# Reading a minibinder interface on a beta flower domain

A proline flanked by aromatic residues marks a loop of the target, a 4-fold beta flower domain-containing protein from Actinomycetes. A 91-residue minibinder meets this site with its third and fourth helices. All structures and outcomes here are computed, with a structure predictor's rating of the interface standing in for experiment.

Target: MSSYLFDMSGEVIAFRRSWADPHVFDARGDWIGWFPWDDNNAVDPDGHYLGTVVDDRLVRRNDWYDRPCTAPPPEPDTARPTGRPPTPHNFPNSFAYDDAHLQHLT

Starting binder: SRMRRAARRLLEQVKKEGKHKKEVALIQKVLDNDGEMSIDELEDFLNSLEEFLAYGGPSLAIRELIQQALAEIITEIFRVFREEARRRRGQ

Co-folded model of the target and the binder:
């Protein structure tokens, strides 16, 4: 079952094929990122910061700093989300995070 | 709980570095309270750690542990919110 990712306002912007999927897909199912550090920080296929998964959100850390990352994994096939997006969780006001700016959303 | 484990990891690193006595006391107080935290208490803890991150001058290692704790606090706020809503319906 797909794990949907929302922006700060609660709009679906991405998904993972499961909660532990190492890959992130946009709403159309195209691969847009992956997790190189065994944590919740994702990069795009070029190694640039994509965002950080916090609860059900994909957001940007205001304290992010560039880090070396390994070469990207092989590109996965285009994915299709399964199941309907749930109601997004309540996300508290925070000044530690901003909206992710995913170019694929436009 | 995952939030308490993240807070304990953070506390251990902050104590080890020896610079942040105010923040040590804050985190220790949360960990000493074995009871379930209210949403207001969790939001206070969240805000305190955000202030630590923004203004406390944490080392890189501490910053990463703060971020892990922030993520778990936010998840816990949702969990408590859901439990409170369920209890109100179940009365």
């Amino acid at each position: 079952m797909s794990s949907y990712l929302f922006d700060m306002s609660g709009e679906v912007i991405a998904f993972r094929r499961s909660w532990a999927d190492p890959h992130v897909f946009d709403a159309r199912g195209d691969w847009i990122g992956w997790f190189p550090w065994d944590d919740n920080n994702a990069v795009d296929p070029d190694g640039h910061y994509l965002g950080t998964v916090v609860d059900d959100r994909l957001v940007r850390r205001n304290d992010w700093y560039d880090r070396p990352c390994t070469a990207p994994p092989p590109e996965p096939d285009t994915a299709r989300p399964t199941g309907r997006p749930p109601t997004p969780h309540n996300f508290p006001n925070s000044f530690a995070y901003d909206d992710a700016h995913l170019q694929h959303l436009t | 709980s995952r939030m308490r484990r993240a807070a304990r990891r953070l506390l251990e690193q902050v104590k080890k570095e020896g610079k942040h006595k105010k923040e040590v006391a804050l985190i220790q107080k949360v960990l000493d309270n074995d009871g379930e935290m209210s949403i207001d208490e969790l939001e206070d803890f969240l805000n305190s750690l955000e202030e630590f991150l923004a203004y406390g001058g944490p080392s890189l290692a501490i910053r990463e542990l703060i971020q892990q704790a922030l993520a778990e606090i936010i998840t816990e706020i949702f969990r408590v919110f859901r439990e409170e809503a369920r209890r109100r319906r179940g009365q």

That proline, target Pro92, initially touches binder Leu46, Ile74 and Ile77. Every substitution is made in the binder, on the best version so far, called the working design.

## 1. A71I + F81N

Ala71 grazes target Asn40, Val54 and Tyr97, while Phe81, also on helix 4, has no lasting partner. What follows from changing both?

Prediction: The design is far superior by the score and becomes the working design. Ile71 rests against target Val54, and Asn81 finds no steady contact. Better hydrophobic filling at 71 is plausible, though neither substitution is tested alone.

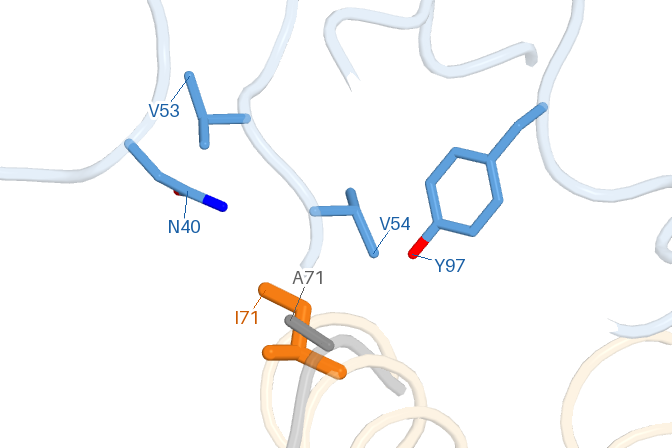
A71I, with the old side chain gray, the new one orange, and target Asn40, Val53, Val54 and Tyr97 blue. These views use one predicted model apiece and draw its polar contacts as dashes; the text goes by what most predictions agree on, which may be fewer bonds.

## 2. L46Y + E51N

On helix 3, Leu46 lies against target Pro92 and Glu51 brushes target Phe95. How do tyrosine and asparagine compare?

Prediction: The pair is inferior by the score and is dropped. Tyr46 adds a hydrogen bond to target Ser94, but binder Ile77 loses target Pro92. The ring may crowd the loop, although Asn51 could contribute.

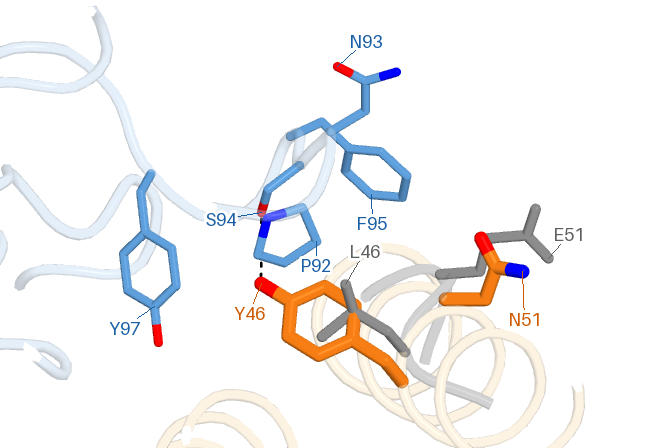
L46Y + E51N beside target Pro92, Ser94 and Phe95.

## 3. E50I + I77W

Glu50 on helix 3 hydrogen-bonds to target Ser94 and the Phe95 backbone, while Ile77 on helix 4 touches target Pro92. What do these replacements do?

Prediction: Far inferior by the score, this design is set aside. It cannot be placed reliably on the target, so lost hydrogen bonds and tryptophan's bulk are only candidate causes.

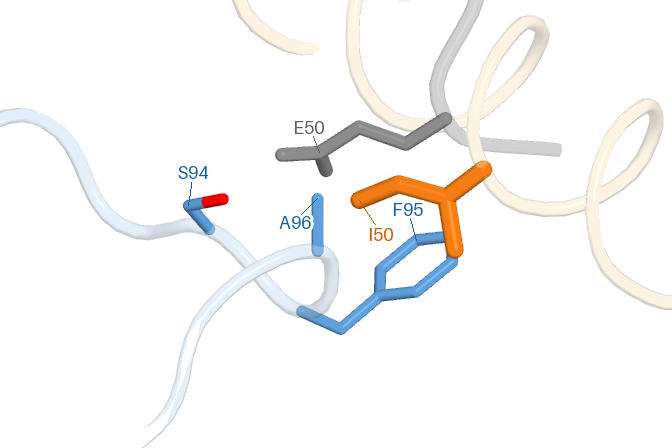
E50I overlaid on the working design's pose, near target Ser94, Phe95 and Ala96.

## 4. E43Q

Glu43 on helix 3 just reaches target Pro92. What happens when its acid becomes an amide?

Prediction: The result is superior by the score and is carried forward. Gln43 hydrogen-bonds to the backbone of target Asn93, and binder Leu70 and Ile71 gain contact with target Tyr97 and Asn40, respectively. Unlike glutamate, glutamine can donate a hydrogen bond, which may explain the gain.

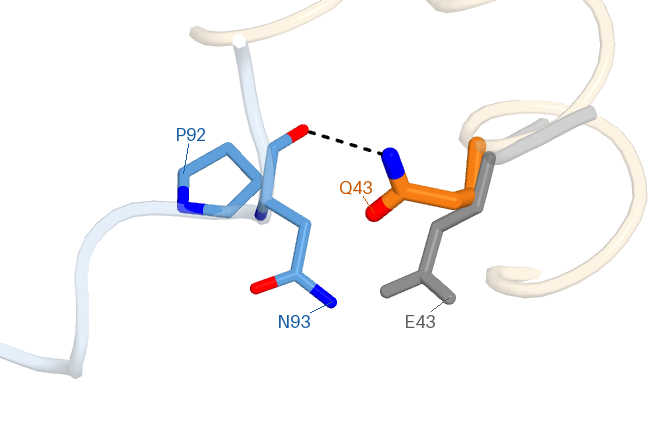
E43Q beside target Pro92 and Asn93.

## 5. Q67W

Gln67 on helix 4 lies against target Arg61 and hydrogen-bonds to target Asp63 and Tyr97. How does tryptophan fare?

Prediction: By the score it is far inferior, so Gln67 stays. Trp67 keeps the bond to Asp63 but loses the one to Tyr97, and binder Gln43, Leu70 and Ile77 all lose contacts. The large ring probably disturbs the wider fit.

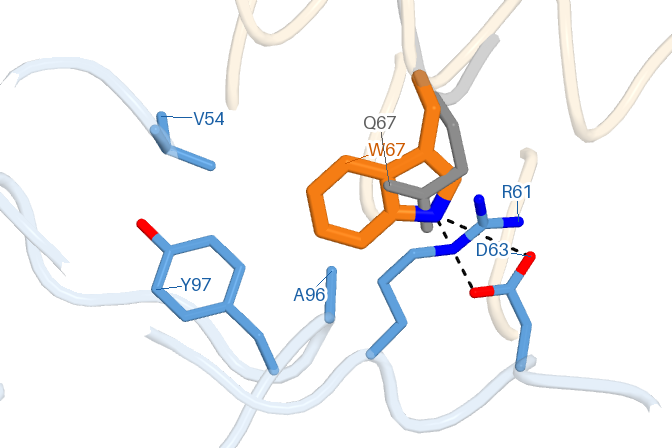
Q67W among target Arg61, Asp63, Ala96 and Tyr97.

## 6. L60R + N81M

At opposite ends of helix 4, Leu60 touches target Tyr65 and Asn81 now touches target His89. Do longer side chains matter?

Prediction: The score is about level, and the working design stands. Both new residues keep the same partners, suggesting tolerant positions.

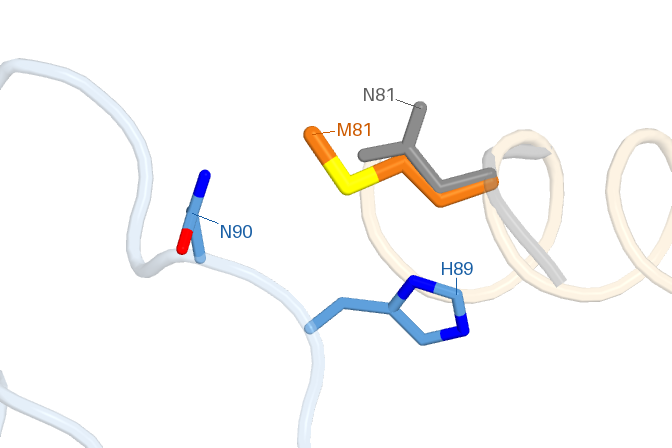
N81M beside target His89 and Asn90.

## 7. A54L + L60V

Ala54 on helix 3 skims target Phe95, and Leu60 leans on target Tyr65. What if the first grows and the second shrinks?

Prediction: The two designs are comparable by the score, so neither substitution is kept. Leu54 settles against Phe95 while Val60 nearly loses Tyr65. Gains and losses, here and elsewhere, may cancel.

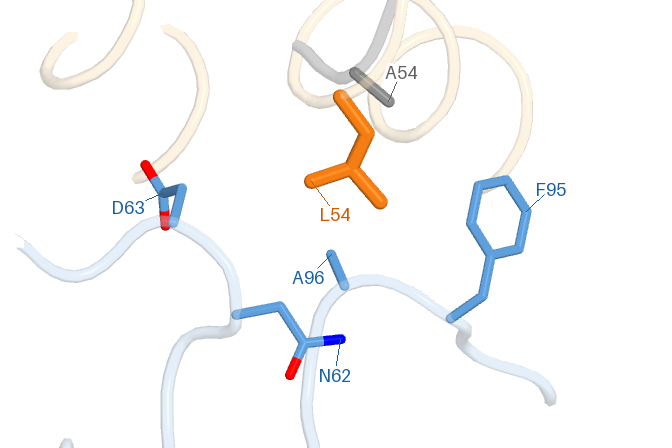
A54L near target Asp63, Phe95 and Ala96.

## 8. E50P

Glu50 now bonds to target Ser94 and the backbone of both Phe95 and Ala96. What does proline do here?

Prediction: Proline is far inferior by the score and is discarded. No dependable arrangement of the complex emerges. Proline cannot supply those hydrogen bonds and may also bend helix 3.

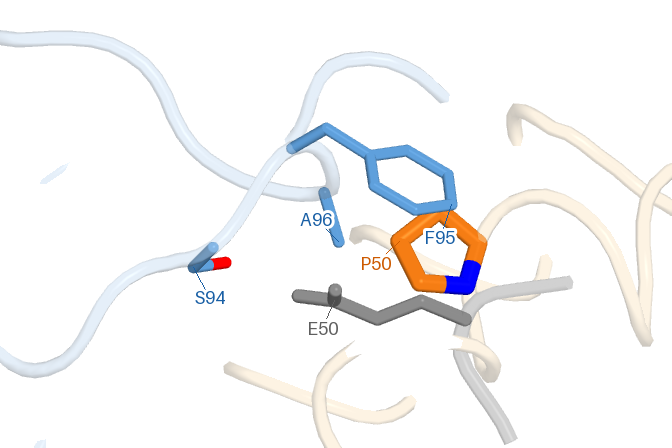
E50P overlaid on the working design's pose, near target Ser94, Phe95 and Ala96.

## 9. L70A

Leu70 on helix 4 sits against target Tyr97. What is the effect of trimming it?

Prediction: The trimmed design is inferior by the score, and Leu70 remains. Ala70 hardly reaches the ring, and binder Glu50 loses its bond to the target Ala96 backbone. Leucine's nonpolar bulk seems to help seat this loop.

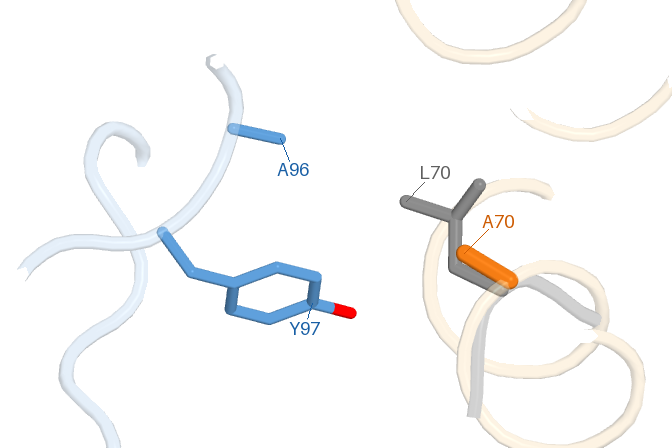
L70A beside target Ala96 and Tyr97.

## 10. Q68T + I74N

On helix 4, Gln68 has no regular partner, while Ile74 nestles among target Val54, Phe91, Pro92 and Tyr97. How do two small polar residues perform?

Prediction: They prove far inferior by the score and are not adopted. The binder's placement is uncertain. An amide in a hydrophobic pocket is the likelier cause, but the substitutions are not separated.

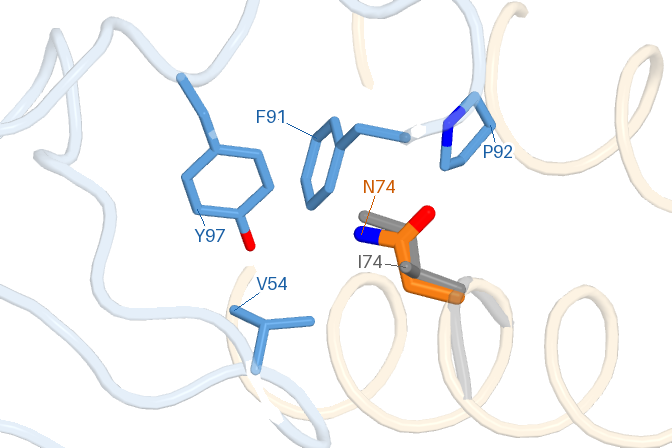
I74N overlaid on the working design's pose, among target Val54, Phe91, Pro92 and Tyr97.

## 11. E51Y

Glu51 now rests on target Phe95. What comes of placing an aromatic ring there?

Prediction: The score hardly moves, and Glu51 is retained. Tyr51 only brushes Phe95, so the rings apparently do not stack usefully.

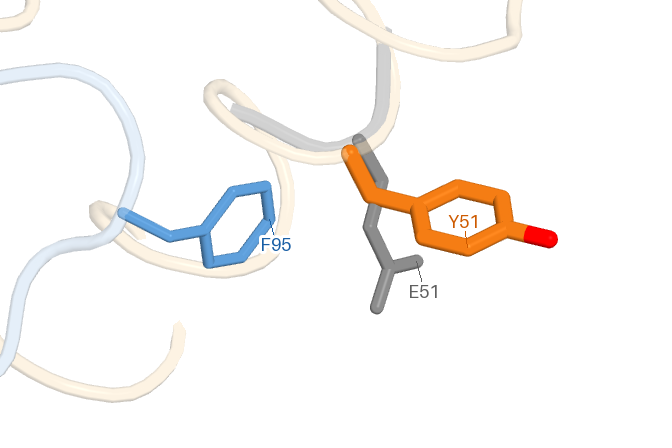
E51Y beside target Phe95.

## 12. F78M + N81Q

Phe78 on helix 4 touches target Asp55, Arg57, His89, Phe91 and Pro92, and Asn81 shares His89. How do methionine and glutamine compare?

Prediction: Superior by the score, this becomes the working design. Met78 meets target Asp55, His89 and Asn90, while binder Gln81 and Arg82 also touch His89. A flexible chain may suit this partly polar patch better than a rigid ring, though the credit belongs to the pair.

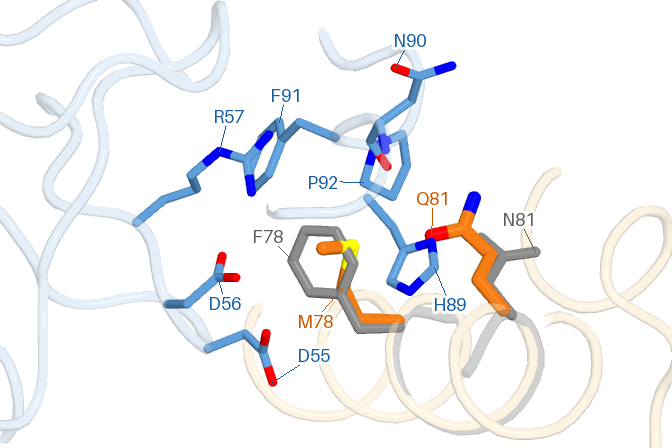
F78M + N81Q near target Asp55, Arg57, His89 and Asn90.

## 13. E50V + L70D

Glu50 bonds to the target loop from Ser94 to Ala96, and Leu70 touches target Tyr97. What if 50 turns nonpolar and 70 acidic?

Prediction: This design is far inferior by the score and goes no further. Val50 touches target Phe95 and Ala96 without hydrogen bonds, and Asp70 scarcely meets Tyr97. Either loss could matter.

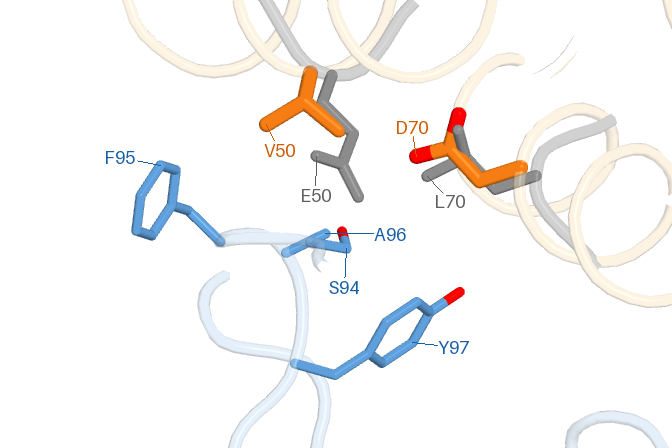
E50V + L70D beside target Ser94, Phe95, Ala96 and Tyr97.

## 14. E50V

With Leu70 left in place, what happens when valine replaces the loop-bonding Glu50?

Prediction: Valine alone is far inferior by the score, so Glu50 stays. Contact with target Phe95 and Ala96 survives, which points to the missing hydrogen bonds as the cause.

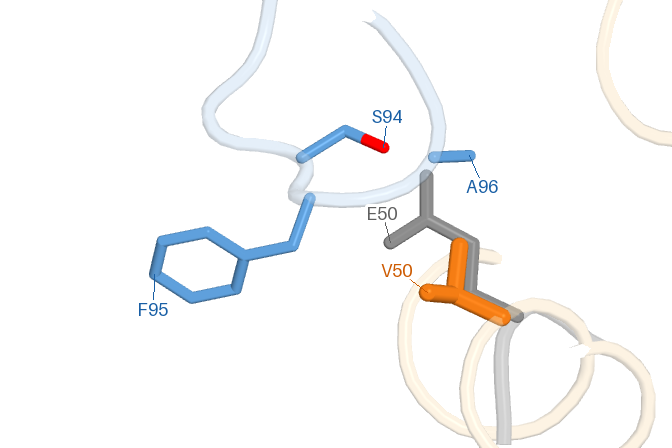
E50V beside target Ser94, Phe95 and Ala96.

## 15. E50R

Glu50 bonds to target Ser94 and the neighboring backbone. How does arginine, also long and polar, do?

Prediction: By the score, arginine is far inferior, and it is rejected. The model finds no convincing placement. Arginine's side chain donates hydrogen bonds, whereas this loop probably needs an acceptor.

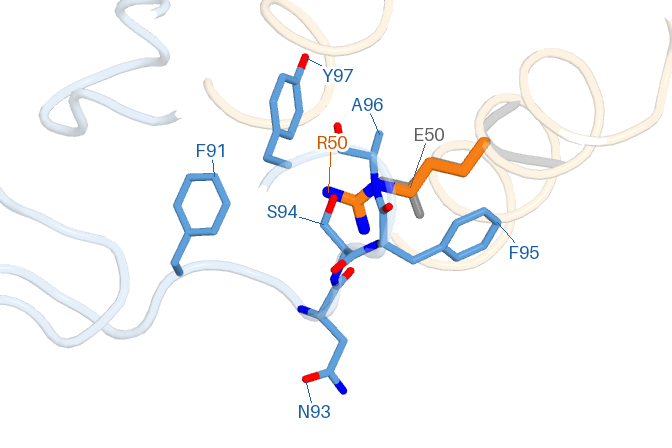
E50R overlaid on the working design's pose, near target Ser94, Phe95 and Ala96.

## 16. L46F

Leu46 now only grazes target Pro92 and Asn93. What does phenylalanine make of this space?

Prediction: The design comes out far inferior by the score, leaving Leu46 in place. Phe46 reaches target Ser94 and Tyr97, while binder Ile71 loses target Asn40. As with tyrosine, a ring here may shift the binder despite adding local contacts.

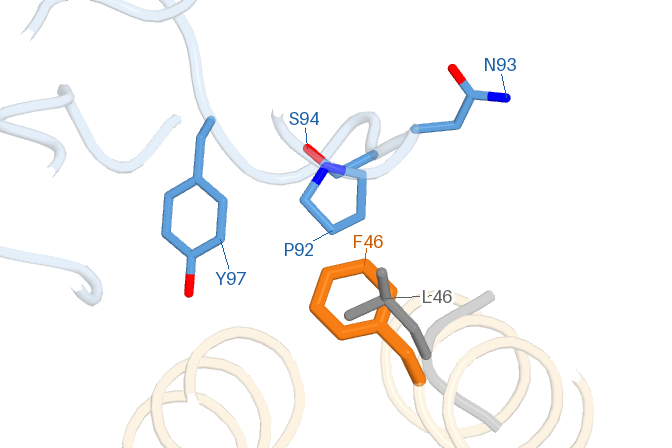
L46F among target Pro92, Asn93, Ser94 and Tyr97.

## 17. Y55V + Q81H

Tyr55 on helix 3 skims target Phe95, and Gln81 touches target His89. What do valine and histidine change?

Prediction: The designs are roughly tied by the score, and the working design is kept. Val55 has no lasting contact and His81 still meets target His89, consistent with both positions being peripheral.

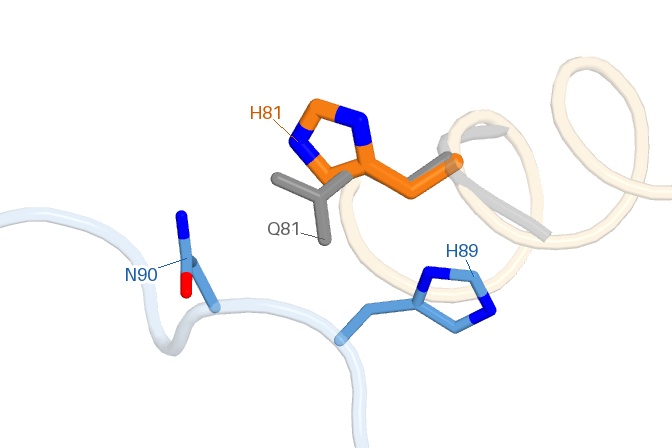
Q81H beside target His89 and Asn90.

## What the target asks of a binder

The best overall is design 12, carrying E43Q + A71I + F78M + F81Q relative to the start. It is far superior to the start by the score, and its interface is predicted with confidence.

Final binder: SRMRRAARRLLEQVKKEGKHKKEVALIQKVLDNDGEMSIDELQDFLNSLEEFLAYGGPSLAIRELIQQALIEIITEIMRVQREEARRRRGQ

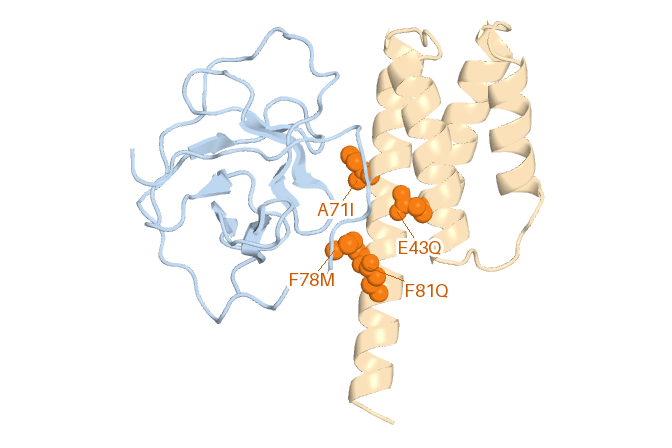
The final complex, with the target pale blue, the binder pale orange and side chains that differ from the start as orange spheres.

The predictions favor a hydrophobic center on helix 4: Leu70 against target Tyr97, Ile71 against target Val54, Ile77 against target Pro92, and Ile74 touching all three. Around it they favor specific hydrogen bonds. Binder Glu50 engages target Ser94 and the adjacent backbone, Gln43 reaches the target Asn93 backbone, and Gln67 links target Asp63 and Tyr97. Binder Glu64 and Arg82 add modelled salt bridges, though neither is varied.

Met78 with Gln81 is the preferred pairing near target His89, while binder positions 51, 54, 55, 60 and 81 appear fairly tolerant. The predictions disfavor every tested replacement of Glu50, aromatic rings at 46, tryptophan at 67, a shortened side chain at 70 and, less certainly, polar residues in the hydrophobic center.